# Swapping residues in a nanobody against ribosomal protein uS4

The target is small ribosomal subunit protein uS4 from unclassified Candidatus Peregrinibacteria.

Target sequence: MGRYTGPICRLCRREGVQLCNKHKCASVKRNFPPGMHGKDTHGKKSDYNKQLREKQKARRIFGISEKQMQKYYDKATASKEESGAQLVRQMEYRFDNIVFRSGIATTRRQARQFVAHGLLSLNGKRINVPSVQLKEGDTFEVRAKNKSMPLFVGFDKRKFITPKWLSLDAAQLSGKVIGKAEKEDLEPFIVPEMIIEFYSR

Starting nanobody, numbered sequentially along the chain: EVQLVESGGGLVQPGGSLRLSCAASDYTFSFEQMGWYRQAPGKGREFVAAISSGGITNYADSVKGRFTISRDNSKNTVYLQMNSLRAEDTAVYYCAALDDGGDVYYYWGQGTQVTVSS

Predicted starting complex, target first:
Amino acid sequence: MGRYTGPICRLCRREGVQLCNKHKCASVKRNFPPGMHGKDTHGKKSDYNKQLREKQKARRIFGISEKQMQKYYDKATASKEESGAQLVRQMEYRFDNIVFRSGIATTRRQARQFVAHGLLSLNGKRINVPSVQLKEGDTFEVRAKNKSMPLFVGFDKRKFITPKWLSLDAAQLSGKVIGKAEKEDLEPFIVPEMIIEFYSR
Amino acid sequence: EVQLVESGGGLVQPGGSLRLSCAASDYTFSFEQMGWYRQAPGKGREFVAAISSGGITNYADSVKGRFTISRDNSKNTVYLQMNSLRAEDTAVYYCAALDDGGDVYYYWGQGTQVTVSS
């Protein structure tokens, strides 16, 4: 169930025409996530644009709304821990993200679909809310009636690496939050300090 | 199909330097994010460094000040300059790239061995 969109680049996929051979695809020309408005890169407006882009990237990576991002920002800044790492932890601890990080799903979108369709239990209860945040000690499992679905056949033969703060029993399609997501375990393609700066304006 | 190919690994003495390279094969894709992870024997994969297409960098605390990440967007190539190498830097180093145009998807290289030994 891996992601494959064919041989064309991101711009070609969106526009339906072949443009990839010249390195002129949308990601090169329009290096902004949807909803970015600032194009002025001179001086302090350049810093604002970089911060906005980083915030939009984090939302796109984790598949979260602006309202959810603001909520996670508020929680992170109220914590005594370093705000940047804590912001990313808010998103990392989401049920859909944990299903992805565990390897049960190959993409975060697939993980969200698994949760939303009720394929998993959390602490023995069917939970279909992707945004539920897990804490140390929580367990999750593909529900018994769903373990034989074609999606999960041969799962124990797949090679994947789970982060240190999670454990996975591939044979049971179950996992547990066994520790804190330390800074080195967090999403590497986000610079959270820039997002903190964006919201502190 | 996109493949990432690492090079530049090898054996080096403590205090030495290595420069790793990673290039995307035959595709004209432009990745928004590229980076490096490493995995020592018997340990989990850990983040080392990342760089955006706009040059924004992020480093693991254990490598700050010793490692420098850079990229050449025209070649879809990322580099890791590793200075002041220590025995604990011994690992297989993996190149990674993030395709976030549609679904968020990660690409991984095959890895290159770095061994720091006297």
């Amino acid at each position: 169930m891996g992601r494959y969109t064919g041989p064309i680049c991101r711009l070609c996929r969106r526009e339906g025409v072949q443009l990839c051979n010249k390195h002129k695809c949308a990601s090169v020309k329009r290096n902004f996530p949807p909803g970015m408005h600032g194009k002025d890169t001179h001086g302090k407006k350049s810093d604002y644009n970089k911060q906005l882009r980083e915030k939009q990237k984090a939302r796109r990576i984790f598949g979260i709304s602006e309202k959810q991002m603001q909520k996670y920002y508020d929680k992170a800044t109220a914590s005594k821990e370093e705000s940047g790492a804590q912001l990313v932890r808010q998103m990392e601890y989401r049920f859909d993200n944990i299903v992805f990080r565990s390897g049960i799903a190959t993409t975060r979108r697939q993980a969200r679909q698994f949760v939303a369709h009720g394929l998993l239990s959390l602490n023995g209860k069917r939970i279909n809310v992707p945004s539920v945040q897990l804490k140390e000690g929580d367990t999750f499992e593909v529900r018994a009636k769903n373990k034989s679905m074609p999606l999960f056949v041969g799962f124990d033969k797949r090679k994947f690496i789970t982060p240190k703060w999670l454990s996975l029993d591939a044979a049971q399609l179950s996992g547990k939050v066994i520790g804190k997501a330390e800074k080195e375990d967090l999403e590497p393609f986000i610079v959270p300090e820039m997002i903190i700066e964006f919201y502190s304006r | 199909e996109v493949q990432l190919v690492e090079s530049g690994g090898g054996l080096v003495q403590p205090g030495g330097s290595l420069r790793l390279s990673c290039a995307a094969s035959d595709y004209t894709f432009s990745f928004e994010q590229m980076g490096w992870y490493r995995q020592a024997p018997g340990k989990g994969r850990e983040f080392v460094a990342a760089i955006s297409s706009g040059g924004i960098t992020n480093y693991a605390d254990s490598v700050k000040g010793r490692f420098t990440i850079s990229r050449d967007n025209s070649k879809n190539t990322v580099y890791l300059q590793m200075n002041s190498l220590r025995a604990e830097d011994t690992a297989v180093y993996y190149c990674a790239a993030l395709d976030d145009g549609g679904d968020v998807y990660y690409y991984w290289g095959q890895g290159t061995q770095v061994t720091v030994s006297s």

All structures and binding effects described here are computed predictions, not measurements.

## S30Q and Q33W

What do S30Q and Q33W, both in CDR1, do to the starting design? Predicted binding is weaker. Binder Ser30 has no lasting contact, while Gln33 rests against target Lys57 and Phe189. The mutant cannot be placed reliably, and neither swap can be blamed alone.

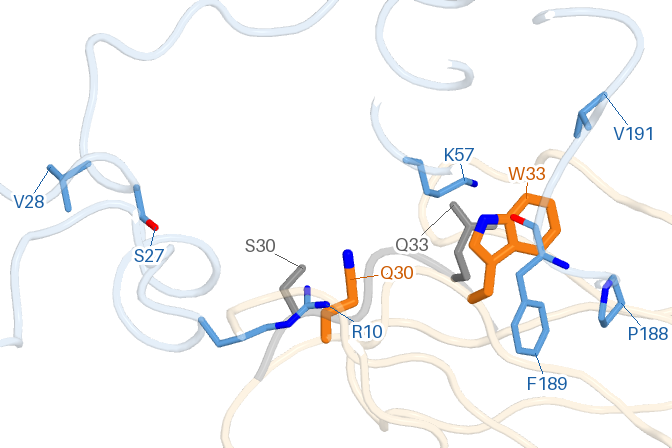
S30Q and Q33W with target Lys57 and Phe189, showing old side chains in gray, new ones in orange and target residues in blue. Dashes in these pictures mark polar contacts in a single prediction; only those that persist from model to model count as bonds in the text.

## Y106H

How does Y106H in CDR3 fare? It ranks worse than the start. Binder Tyr106 lies against target Phe100, Glu187 and Phe189 and hydrogen-bonds to Arg108 and Glu187. Histidine may be too short to do all this, though its position is uncertain.

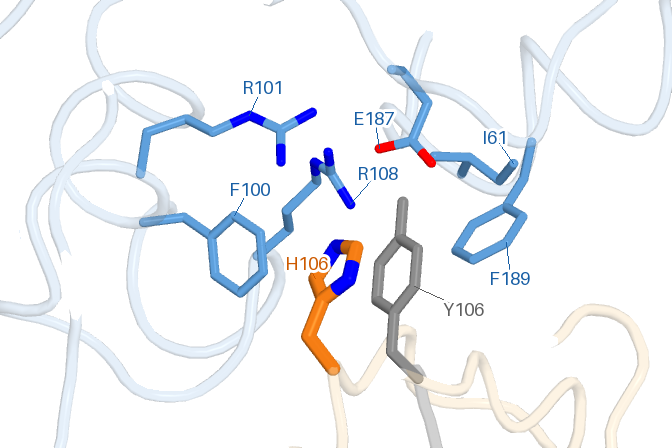
Y106H with target Phe100, Arg108, Glu187 and Phe189.

## Y105I

What about Y105I, next door? The mutant underperforms in silico. Binder Tyr105 touches target Thr107, perhaps more easily than a branched isoleucine could, but no dependable model of the mutant complex emerges.

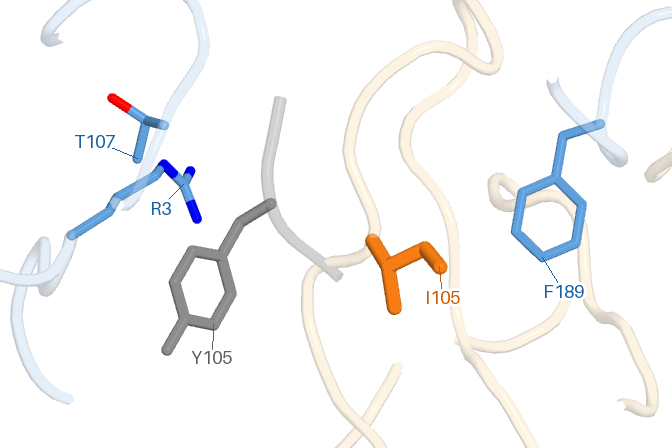
Y105I overlaid on the earlier pose, with target Thr107.

## N58G

Which way does N58G in CDR2 move predicted affinity? It decreases, so the start remains the best design so far. Binder Asn58 hydrogen-bonds to the backbone of target Pro188. The mutant's placement is unclear, but glycine has no side chain to offer that bond.

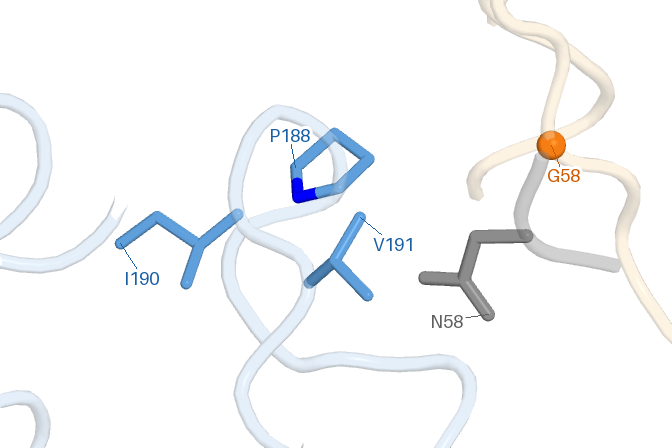
N58G with target Pro188, Ile190 and Val191.

## D100L

What follows from D100L in CDR3? Predicted binding is stronger, and the swap is kept. Binder residue 100 gives up a salt bridge to target Arg60 but retains its backbone hydrogen bond to it. The nanobody shifts, bringing its Ile56 against target Lys50. The salt bridge seems dispensable, and the gain may come from the repositioning.

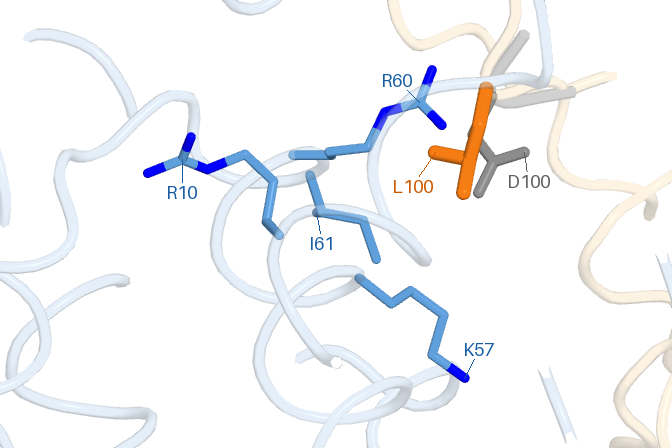
D100L with target Lys57, Arg60 and Ile61.

## N58F

How does adding N58F compare with the best design so far? It ranks worse. Binder Phe58 touches target Val191 instead of bonding to the Pro188 backbone. The nanobody moves, its Gln33 bonding to target Lys57 and its Asp103 meeting target Thr107, but these gains apparently do not repay the loss.

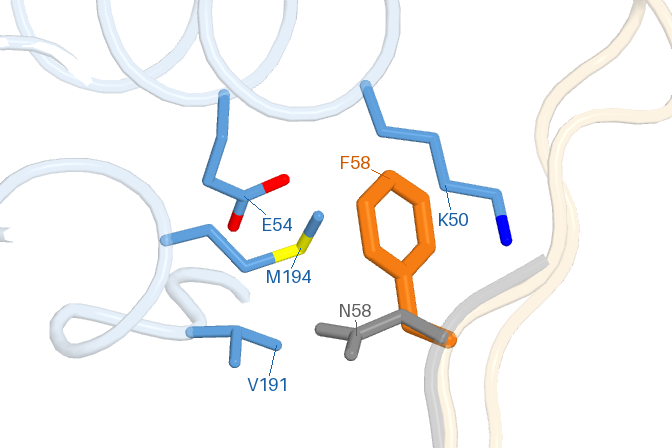
N58F with target Val191 and Met194, the earlier binder overlaid on the new pose.

## A50P

What does A50P in CDR2 do? The ranking is essentially unchanged, and alanine stays. Proline keeps the contact with target Phe189 and adds Pro188. In the shifted complex, binder Phe47 gains packing and a backbone hydrogen bond with target Glu184. However, binder Glu46 nears that same negative charge and binder Ile56 leaves target Lys50, so the effects may cancel.

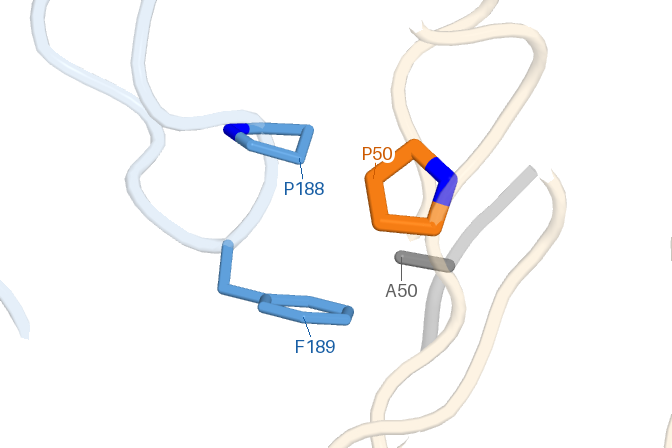
A50P with target Pro188 and Phe189.

## V104E

How does the design respond to V104E in CDR3? Predicted affinity decreases sharply. Binder Val104 sits against target Ile61. The mutant has no reliable pose, but burying a charge against this hydrophobic side chain would probably be costly.

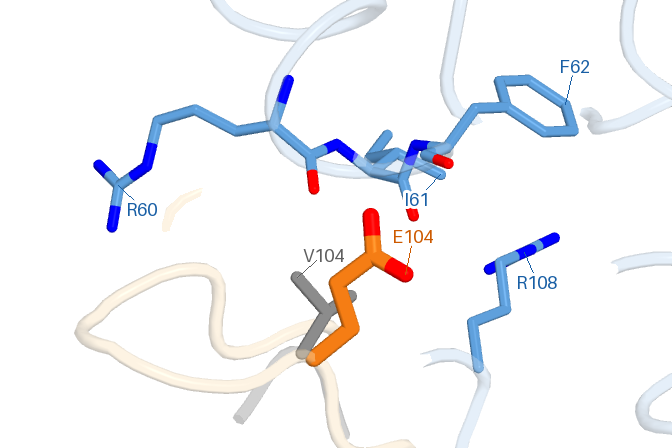
V104E overlaid on the earlier pose, with target Arg60 and Ile61.

## L100G and D103S

What happens when L100G and D103S come together? The mutant ranks far worse and cannot be positioned with confidence. Beforehand, binder Leu100 bonds through its backbone to target Arg60, and binder Asp103 forms a salt bridge with target Arg109. Glycine may loosen the loop and serine removes the charge, but their effects cannot be separated.

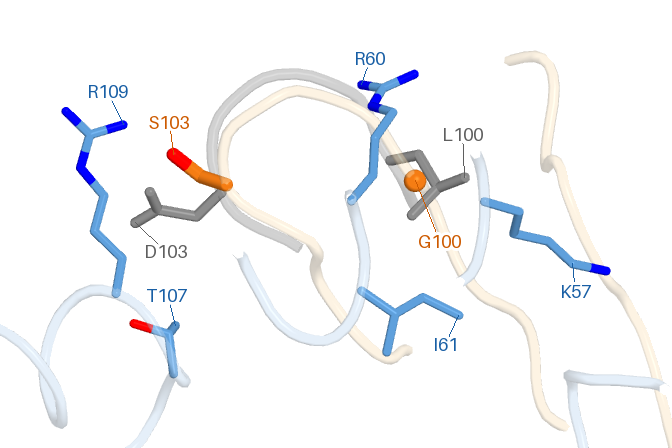
L100G and D103S overlaid on the earlier pose, with target Arg60 and Arg109.

## Y106F

Where does Y106F leave predicted binding? It is much weaker. Phenylalanine keeps the ring but lacks the hydroxyl, suggesting that the tyrosine's hydrogen bonds to target Arg108 and Glu187 matter greatly. The mutant's own contacts are uncertain.

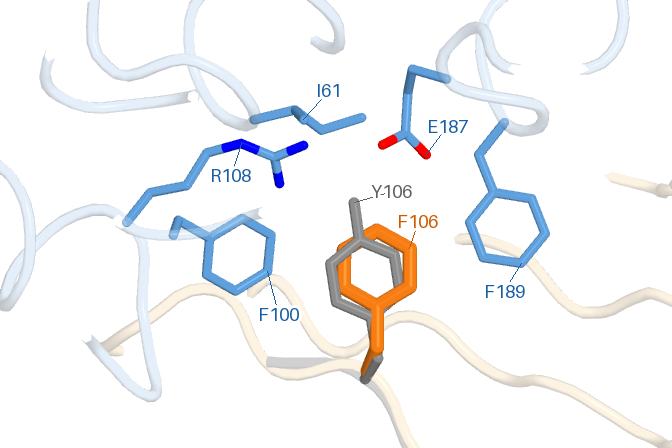
Y106F with target Phe100, Arg108 and Glu187.

## L100V

How does L100V compare with the best design so far? It underperforms in silico. Binder Val100 preserves the backbone bond to target Arg60 and also presses against that residue as the nanobody shifts. These contacts do not explain the decline.

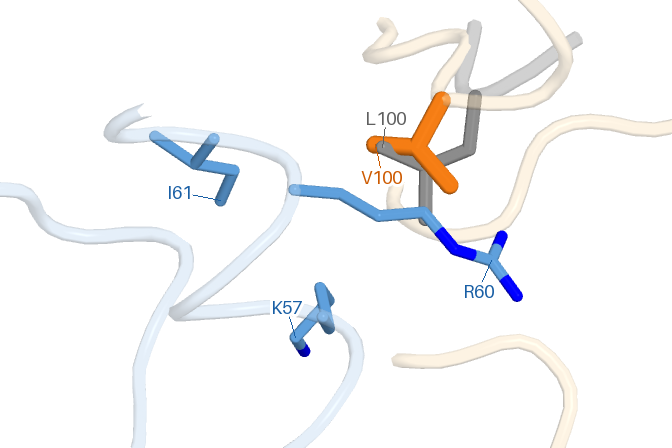
L100V with target Arg60, the earlier binder overlaid on the new pose.

## Y106L

What comes of Y106L? It ranks far worse, with no trustworthy pose. Leucine offers neither an aromatic ring for target Phe100 and Phe189 nor a polar group for Arg108 and Glu187, so hydrophobicity alone appears insufficient here.

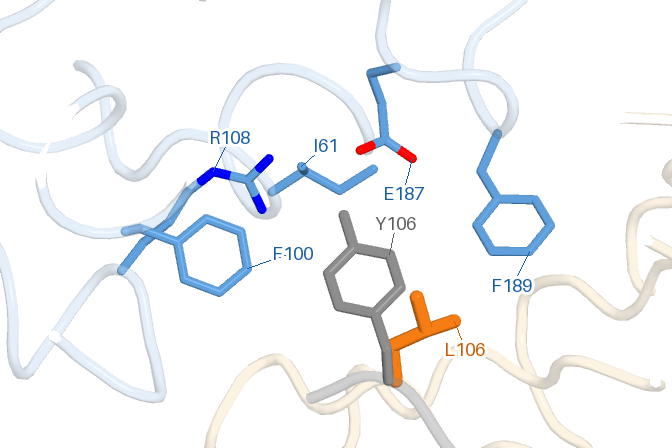
Y106L overlaid on the earlier pose, with target Phe100, Glu187 and Phe189.

## Q33D

What effect does Q33D in CDR1 have? Predicted affinity increases, and the swap joins D100L. Binder Asp33 still touches target Phe189 and adds packing and a salt bridge with target Lys57, which binder Leu100 now also reaches. A compact, negative side chain plausibly suits this positive lysine.

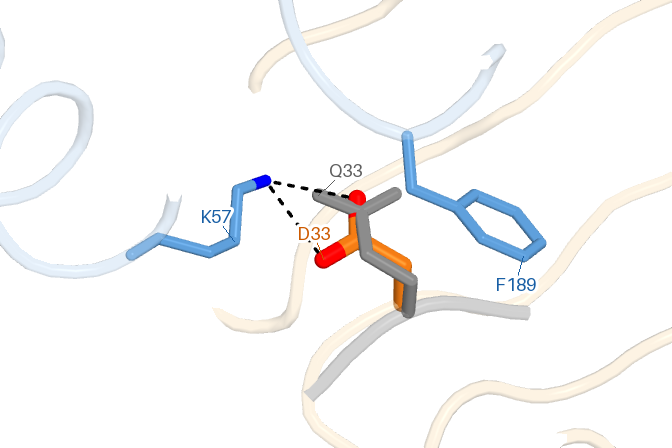
Q33D with target Lys57 and Phe189.

## N58K

And N58K in CDR2? It outperforms the best design so far in silico and is carried forward. Where asparagine bonds only to the backbone of target Pro188, lysine also bonds to those of Glu187 and Ile190 and touches Val191. Its long reach and charged amine probably suit this loop's carbonyls. As the nanobody shifts, its Ser53 bonds to target Arg53 and its Tyr105 meets target His23.

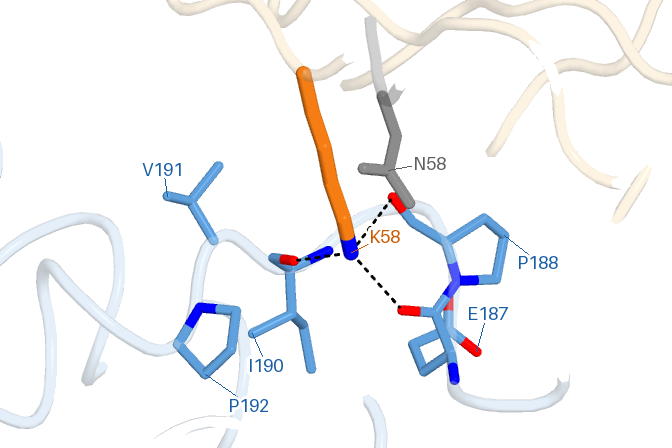
N58K with target Glu187, Pro188, Ile190 and Val191.

## F29G and S52V

How do F29G in CDR1 and S52V in CDR2 fare together? Predicted binding is stronger, and both are kept. Binder Phe29 only grazes target Lys24, and glycine makes no stable contact. Binder Ser52 merely brushes target Lys57, whereas valine settles against Phe189.

The nanobody also moves: its Ser53 switches from target Arg53 to Lys57, its Ile56 goes from target Met194 to Val191, and its Glu32 leaves target Lys57. Extra hydrophobic cover for target Phe189 may help, but neither swap is tested alone.

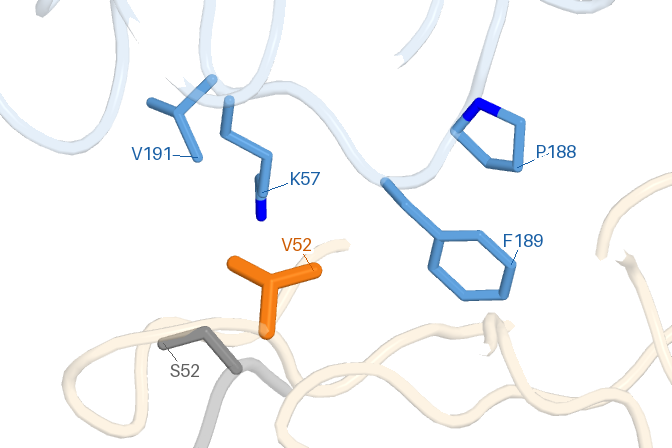
S52V with target Lys57, Phe189 and Val191.

## K58A

What does K58A change? Predicted affinity decreases. In the best design so far, binder Lys58 rests on target Pro188 and bonds to the backbones of Pro188 and Ile190. Alanine keeps none of this, again suggesting that the position needs a hydrogen-bond donor. Binder Ile56 regains target Met194, but binder Ser53 loses its bond to target Lys57, and binder Tyr106 its packing against target Arg108.

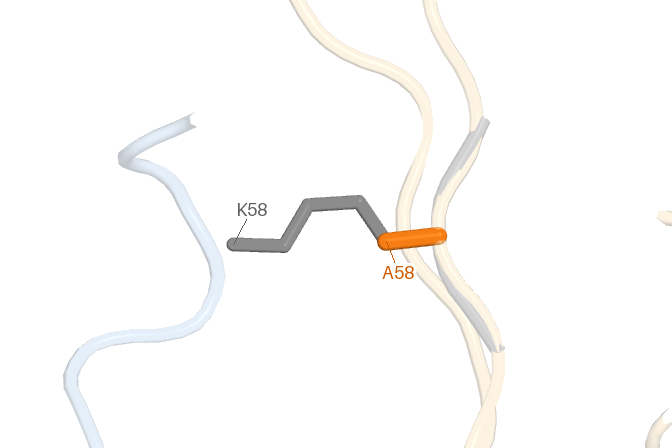
K58A, with the earlier binder overlaid on the new pose.

## Y106H in the updated design

How does Y106H fare in this background? It ranks worse. Histidine keeps the hydrogen bond to target Glu187 and the contact with Phe189, but loses Phe100 and Arg108. Its remaining polar bond may explain a milder setback than with phenylalanine or leucine, although the backgrounds differ.

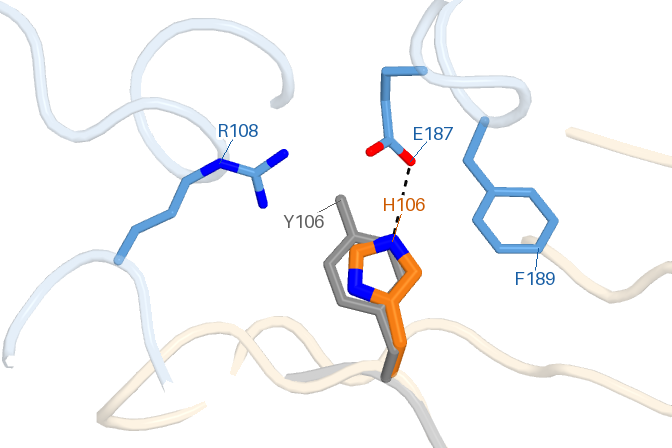
Y106H with target Arg108, Glu187 and Phe189, the earlier binder overlaid on the new pose.

## The resulting design and the target's preferences

The overall best design carries F29G, Q33D, S52V, N58K and D100L. It ranks far better than the start, and its interface is modelled with confidence.

Final sequence: EVQLVESGGGLVQPGGSLRLSCAASDYTGSFEDMGWYRQAPGKGREFVAAIVSGGITKYADSVKGRFTISRDNSKNTVYLQMNSLRAEDTAVYYCAALDLGGDVYYYWGQGTQVTVSS

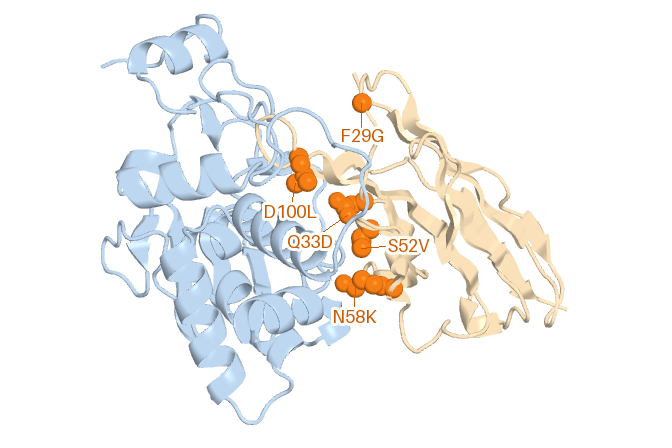
The final complex, with the target pale blue, the binder pale orange and the side chains that differ from the start as orange spheres.

The predictions favor a binder that surrounds target Phe189, here with Asp33, Ala50, Val52, Leu98 and Tyr106, and covers target Ile61 with hydrophobic side chains at 98 and 104. Around this core they favor specific polar partners: tyrosine at 106 for target Arg108 and Glu187, aspartate at 33 for target Lys57, and lysine at 58 for the backbone around target Pro188. At binder position 100, whose backbone bonds to target Arg60, leucine is preferred to aspartate or valine. Binder Gly29 and Val52 are supported only as a pair.

On the binder, the predictions disfavor histidine, phenylalanine or leucine at 106, glutamate at 104, isoleucine at 105, and residues at 58 that lack a side-chain hydrogen-bond donor. They also disfavor the pairs S30Q with Q33W and L100G with D103S.